The surface this nanobody covers is a patch of strands and loops on a CBS domain-containing protein from Lacimicrobium, where hydrophobic side chains lie among serines and charged residues. All the structures and effects on binding described here come from computer prediction, and none from measurement at the bench.

The target sequence is MLVKDMKLHLAVHYVNGSDNTQTARALMRRHRIGALLVVDSEKSPTGIITSHDLLEVDDFVCTPVSLHASSPLITVTPDDSIRRVSELMMKQHCHHLVVVSGSEVTGMLSSLDIVNFYLQAYSTE

The starting nanobody is QVKLQESGGGLVQPGESLTLSCAVSVRISNFLLLGWYRQAPGKQREMVASIFMKTDLNYLDSVKGRFTVSRDNTKNTVKLQMNSLKPEDTAIYYCNAGRFPGGRFVKYWGQGTQVTVSS

Modelled complex:
């Protein structure tokens, strides 16, 4: 079973590493998502910040995203197996990865997306 | 190899317009980042305009409302329409593009085109 066999939400939301974590939290709440792509001032993707990362934040207004974002960015492709992606998440202690197809960011993959996929795959329709 | 070639620079009077064009040697539809930077003598290079994730347009504050970035996926070109040019817009303008050609983000740069706005 491959990443391309999953129905992924293709909207990838982002923040700048210099944005404060209040901005990141607000975007996560507004879009009901647990992770954002992080970019630098030149729009180069540098990492991911998650709602779990925000648990470390004491002052959301004064704390930049770059202080708590994971780096370097970990990517997978639509041709990667779901098993390999799951093993990568476990090894890296992360719940979100960026999906890159060709040279394009095409989505963000969460551990919940994997759970939902297996639940649908075991359906007796 | 990805190659970027700028054109359309030149000498203009204040208040005039220029259109910069960047020809890209490969398909641009899959690029995460397409845009323009500029560098004046003795200054740091700065982002002027970008297209991020196909539709997110970003502009330097001093050029908002005057400059428009666009792309043509069929011609593999990125354009910068520069209106109401001012002497402070004088710089070398560089086309910039970014993508993941092997799972790593790589940025590509053109050689630059000079824009001079007479004082």

Residues are numbered sequentially along each chain, not by an antibody scheme. Each mutant is built from and compared with the reference, the best design so far, which is initially the starting nanobody.

What does F105I do in CDR3? It is predicted to be severely damaging. The binder's F105 rests against target S44 and P45, whereas with isoleucine the model cannot place the nanobody reliably. Aromatic rings stack well on proline, and a shorter, branched side chain probably cannot supply that flat face.

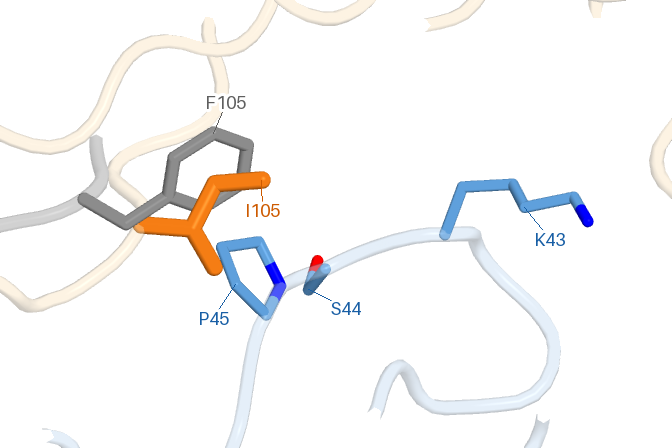
F105I is overlaid on the reference pose near target K43, S44 and P45, with the old side chain gray, the new one orange and target residues blue. Here and below, any dashes link polar atoms that lie close in one sampled model; only those that persist from model to model count as bonds in the text.

How does L33E, in CDR1, fare? It is predicted to be tolerated, with no real gain. Glutamate lies against target K43 as leucine does, but forms no salt bridge with it. Elsewhere, binder W109 meets target E42, while binder K107 loses its salt bridge to E42 and its hydrogen bond to target S44. The reference keeps leucine.

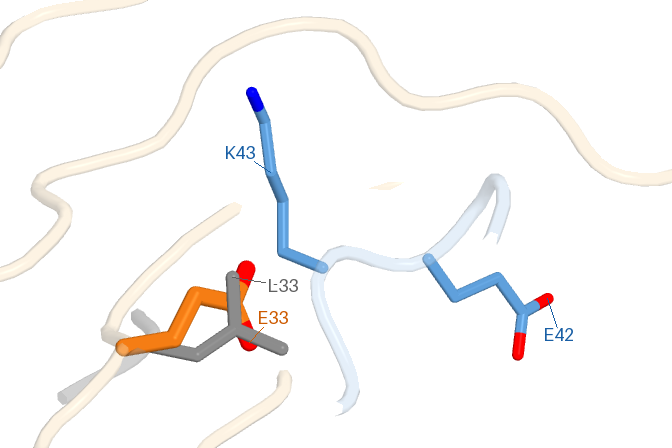
L33E is shown with target E42 and K43.

What happens with F105L? The modelled interface deteriorates sharply. Phenylalanine's contact with target S44 and P45 gives way to a complex with no dependable arrangement. Leucine branches differently from isoleucine yet fares just as badly, suggesting that hydrophobicity alone is insufficient here.

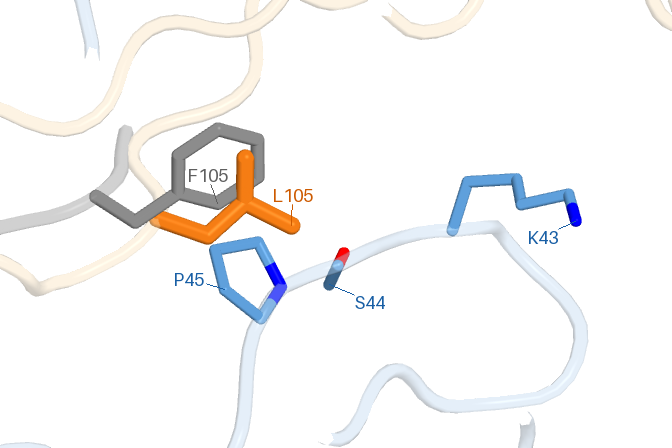
F105L is overlaid on the reference pose beside target K43, S44 and P45.

What is the effect of F100Y in CDR3? It is expected to hurt. The binder's F100 nestles among target P45, L73, V100, S103 and V105, and its backbone hydrogen-bonds to that of S103. With tyrosine, the docking becomes uncertain. The added hydroxyl may be hard to accommodate in these largely nonpolar surroundings.

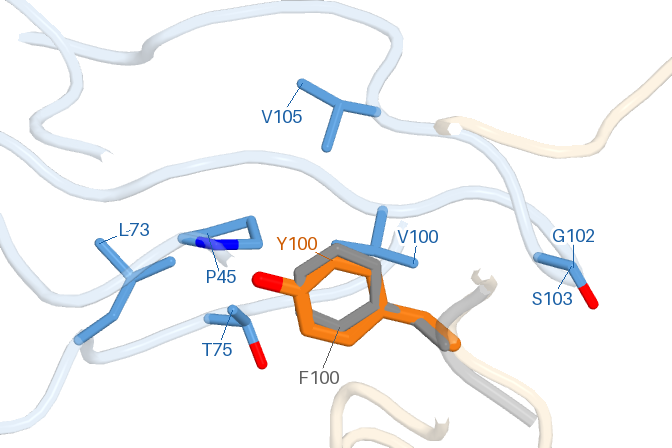
F100Y is shown among target P45, L73, T75, V100, G102, S103 and V105.

And what about F105W? The modelled interaction gets stronger. Tryptophan keeps phenylalanine's contact with target S44 and P45 and adds a hydrogen bond to S44. Binder K107 gives up its own bond to that serine, and framework Y37 its contact with target E42. A broad ring with a hydrogen-bond donor seems well suited to a proline next to a serine, consistent with the poor showing of isoleucine and leucine. F105W is carried forward in the new reference.

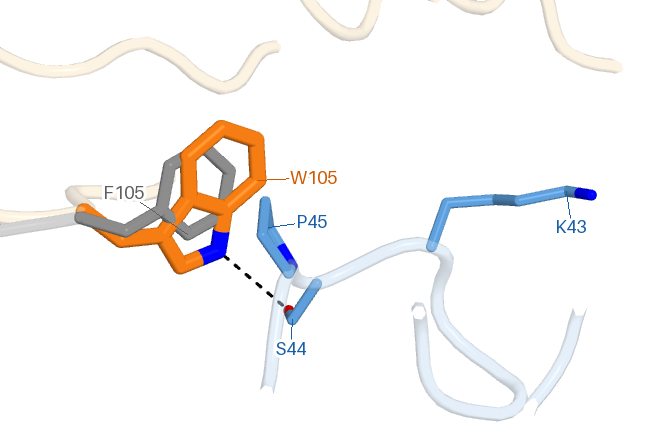
F105W is shown beside target K43, S44 and P45.

How does the interface respond to G103D in CDR3? The substitution is predicted to be damaging. The binder's G103 makes a backbone hydrogen bond to target T75, which aspartate only grazes. Neighboring contacts shift too: binder M53 trades target Y14 for V105, and binder F100 leaves V105 while gaining a backbone hydrogen bond to target S103. Glycine may permit a loop shape that a side chain disturbs.

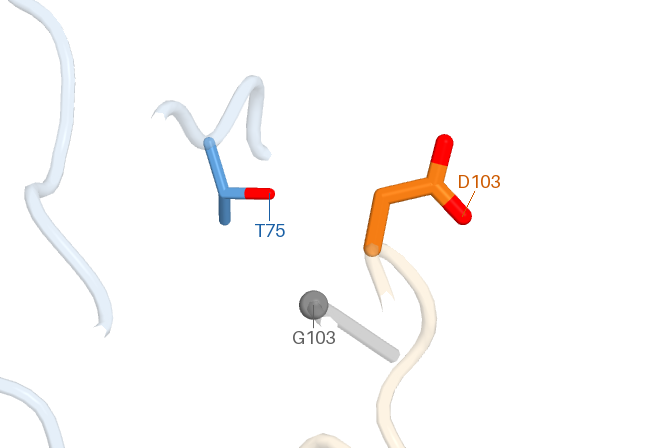
G103D is shown with target T75.

What comes of F52S in CDR2? It is expected to hurt a great deal. The binder's F52 lies against target Y14, V39 and K43, and the serine mutant finds no convincing fit on the target. A small polar side chain presumably leaves bare the surface that the ring covers.

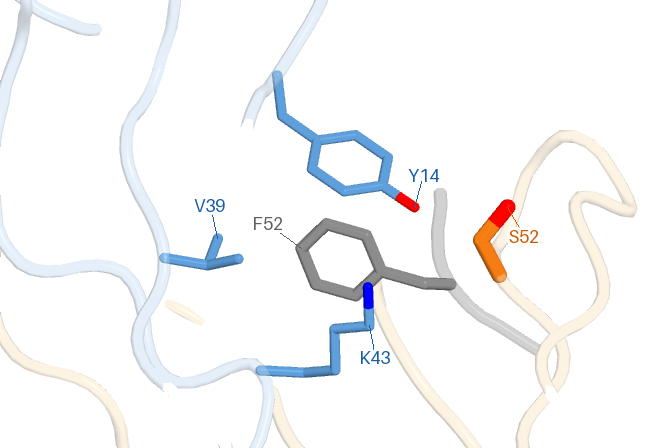
F52S is overlaid on the reference pose near target Y14, V39 and K43.

How does F52Y compare with the reference? The modelled interaction gets weaker. Tyrosine retains the contacts with target Y14, V39 and K43, and even hydrogen-bonds to the K43 backbone. Binder L32 and W105 also gain contacts, but binder G103 loses its bond to target T75, and binder N30 and F100 lose packing against target E104 and S103, respectively. Making room for the hydroxyl may shift the nanobody at a cost that the new bond does not repay.

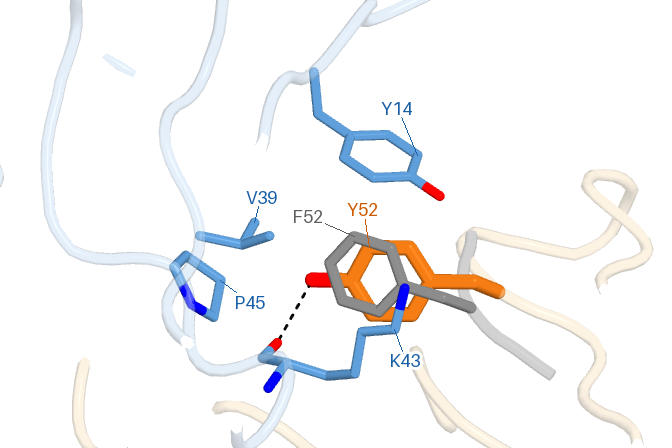
F52Y is shown with target Y14, V39, K43 and P45.

What does P101E mean for CDR3? The substitution is predicted to be neutral. The binder's proline only brushes target S103, and glutamate has no lasting partner on the target. Other contacts come and go, with binder N30, for instance, exchanging its contact with target E104 for a backbone hydrogen bond to S103. Position 101 appears peripheral, and proline stays.

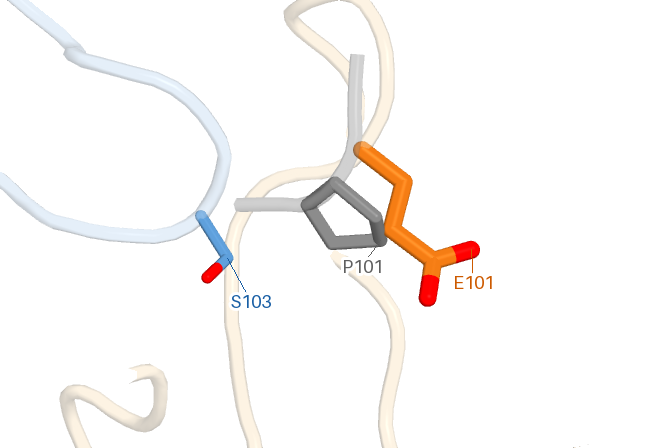
P101E is shown near target S103.

Where does F52K lead? The modelled interface deteriorates badly. In place of a ring lying on target Y14, V39 and K43, there is no trustworthy binding arrangement at all. Lysine is long but lacks a flat face, and it would bring positive charge near K43. Together with serine and tyrosine, it suggests a preference for a plain aromatic ring.

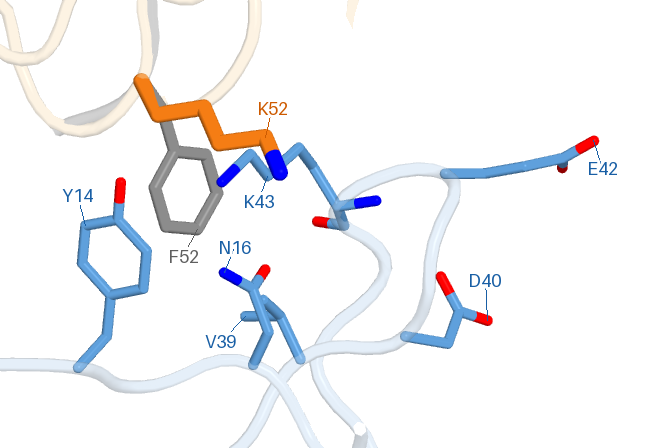
F52K is overlaid on the reference pose among target Y14, N16, V39, D40, E42 and K43.

What follows from K107E in CDR3? It is predicted to be highly damaging. The binder's K107 forms a salt bridge with target E42 and a hydrogen bond to that residue's backbone. With glutamate, the model no longer settles on a position for the nanobody. The likely cause is that reversing the charge turns attraction into repulsion.

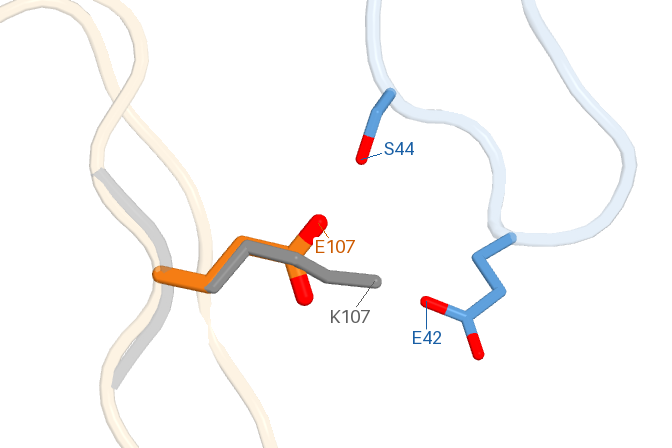
K107E is overlaid on the reference pose near target E42 and S44.

How does L33W turn out? The modelled interaction gets much weaker. Leucine sits against target K43, but the tryptophan mutant cannot be docked with any certainty. Since glutamate is tolerated here, bulk is a more plausible problem than the loss of leucine itself.

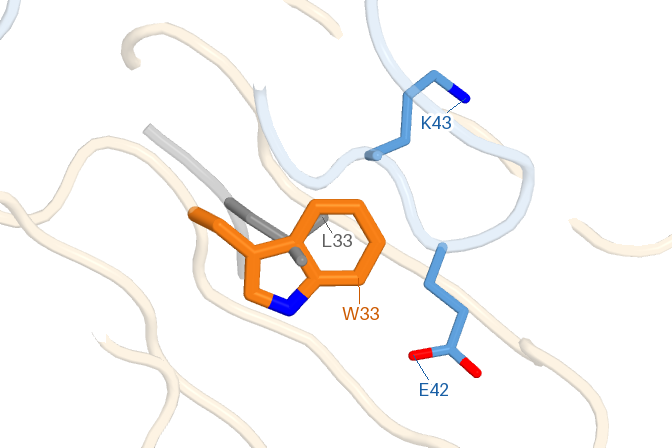
L33W is overlaid on the reference pose beside target E42 and K43.

What is the result of R99G in CDR3? It is predicted to be tolerated, though not advantageous. The binder's arginine leans on target S103, which glycine hardly reaches. Binder F31 now meets S103, and binder N30 forms backbone hydrogen bonds with target S103 and E104, while binder K107 loses its bond to the target E42 backbone. CDR1 may be compensating for the missing side chain. The reference retains arginine.

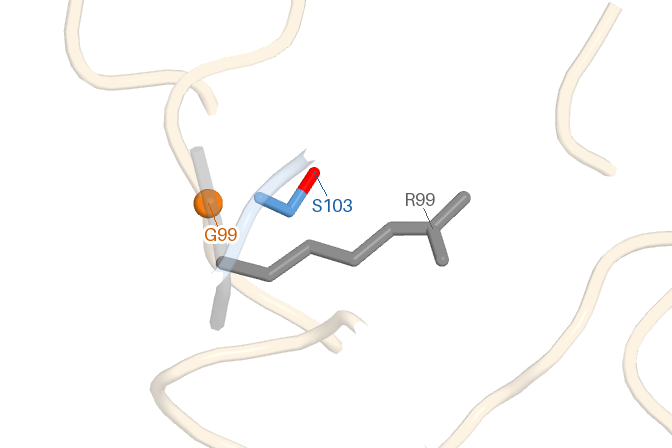
R99G is shown with target S103.

What happens with F100N? It is expected to hurt severely. In the reference, binder F100 touches target P45, L73, T75, V100, S103 and V105, besides bonding backbone to backbone with S103. Asparagine leaves the complex without a reliable structure. Being both smaller and more polar, it probably suits this hydrophobic patch even less than tyrosine, which at least keeps the ring.

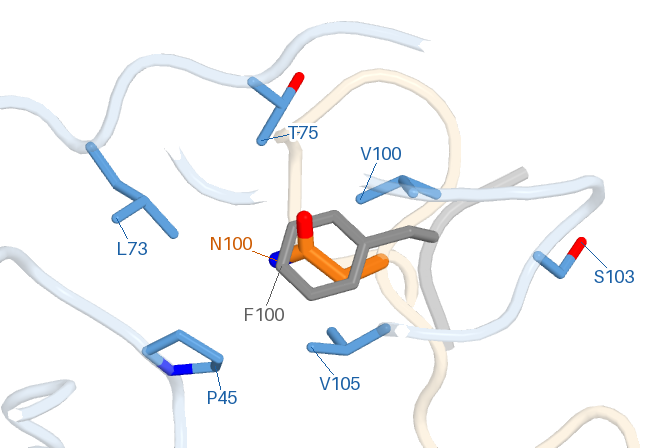
F100N is overlaid on the reference pose among target P45, L73, T75, V100, S103 and V105.

What does N30T do in CDR1? The modelled interface improves. Threonine rests against target E104 just as asparagine does, and the only other change is that binder F100 stops packing against target S103. These contacts do not explain the gain, although a branched side chain might steady the loop. N30T joins F105W in the reference.

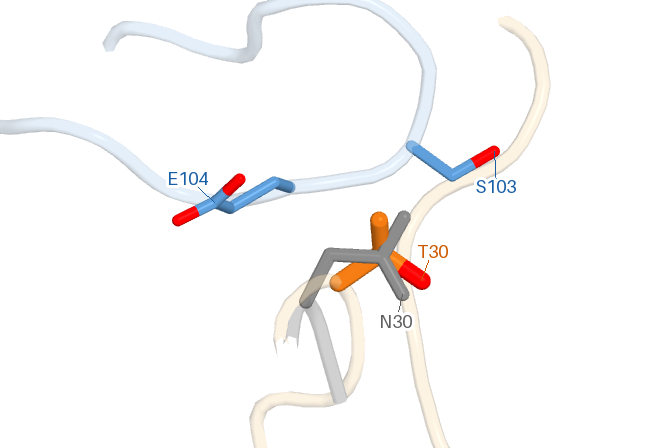
N30T is shown with target S103 and E104.

How does S29Q fare next door in CDR1? The modelled interaction is essentially unchanged. Serine and glutamine alike only skim target E104, and the loss of binder L32's contact with target P45 has no evident cost. The longer side chain seems to find nothing to hold, and serine stays.

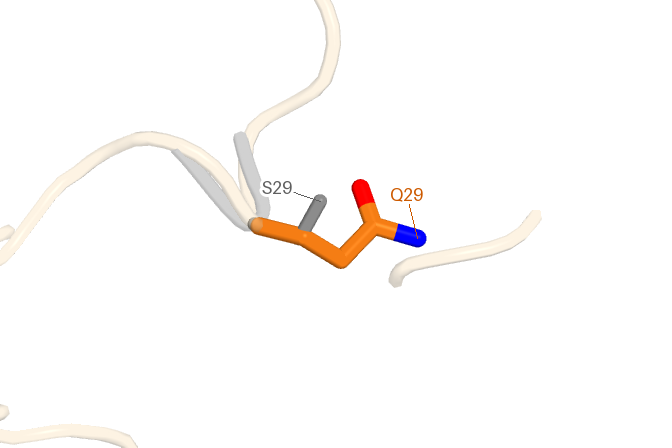
S29Q is shown with no target residue close enough to draw.

And what about S29E? It is predicted to be tolerated, without benefit. Glutamate, like serine, makes only glancing contact with target E104, and the other contacts hold. The two acids are probably too loosely associated for repulsion to matter. This substitution is not kept.

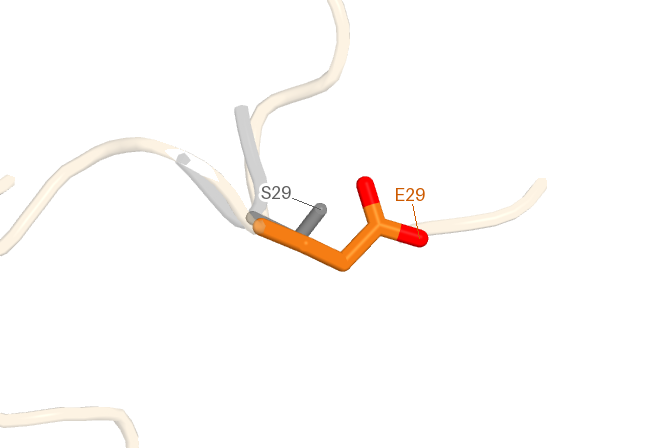
S29E is shown with no target residue near enough to include.

What is the effect of G103E? The modelled interface deteriorates greatly. Yet the binder's backbone hydrogen bond to target T75 survives, and binder F100 gains packing and a backbone hydrogen bond with target S103, so the contacts do not account for the result. Aspartate is also predicted to be damaging here, which points to a dislike of either negative charge or side chains in general. These mutants cannot distinguish the two.

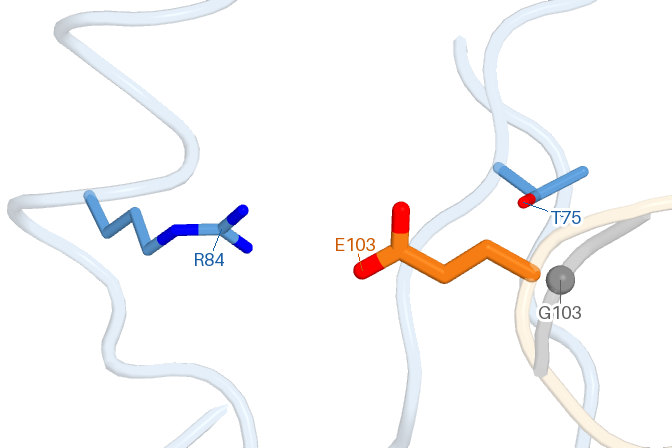
G103E is shown with target T75 and R84.

The best design overall is N30T/F105W. It is predicted to be far better than the starting nanobody, although confidence in its modelled interface is only moderate.

Its sequence is QVKLQESGGGLVQPGESLTLSCAVSVRISTFLLLGWYRQAPGKQREMVASIFMKTDLNYLDSVKGRFTVSRDNTKNTVKLQMNSLKPEDTAIYYCNAGRFPGGRWVKYWGQGTQVTVSS

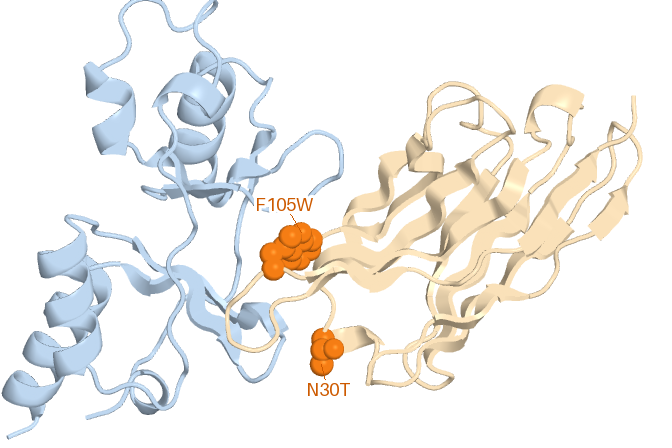
The whole final complex is shown with the target pale blue, the binder pale orange and the side chains changed by N30T/F105W as orange spheres.

For this target, the predictions favor an interface carried by aromatic rings and a salt bridge. Phenylalanine is preferred at binder position 52, against target Y14, V39 and K43, and at binder position 100, against target P45, L73, V100 and V105. Tryptophan is preferred at binder position 105, where it covers target P45 and hydrogen-bonds to target S44. Binder position 107 does best with lysine facing target E42, position 103 with glycine beside target T75, and position 30 with threonine against target E104. Binder L32, M53, K54 and D56 also touch the target, but their preferences are untested.

On the binder, the predictions argue against polar replacements at 52 and 100, even tyrosine, as well as aliphatic side chains at 105, acids at 103 and 107, and tryptophan's bulk at 33. Positions 29, 99 and 101 accept the substitutions tried, as does 33 with glutamate, but none of these is expected to help.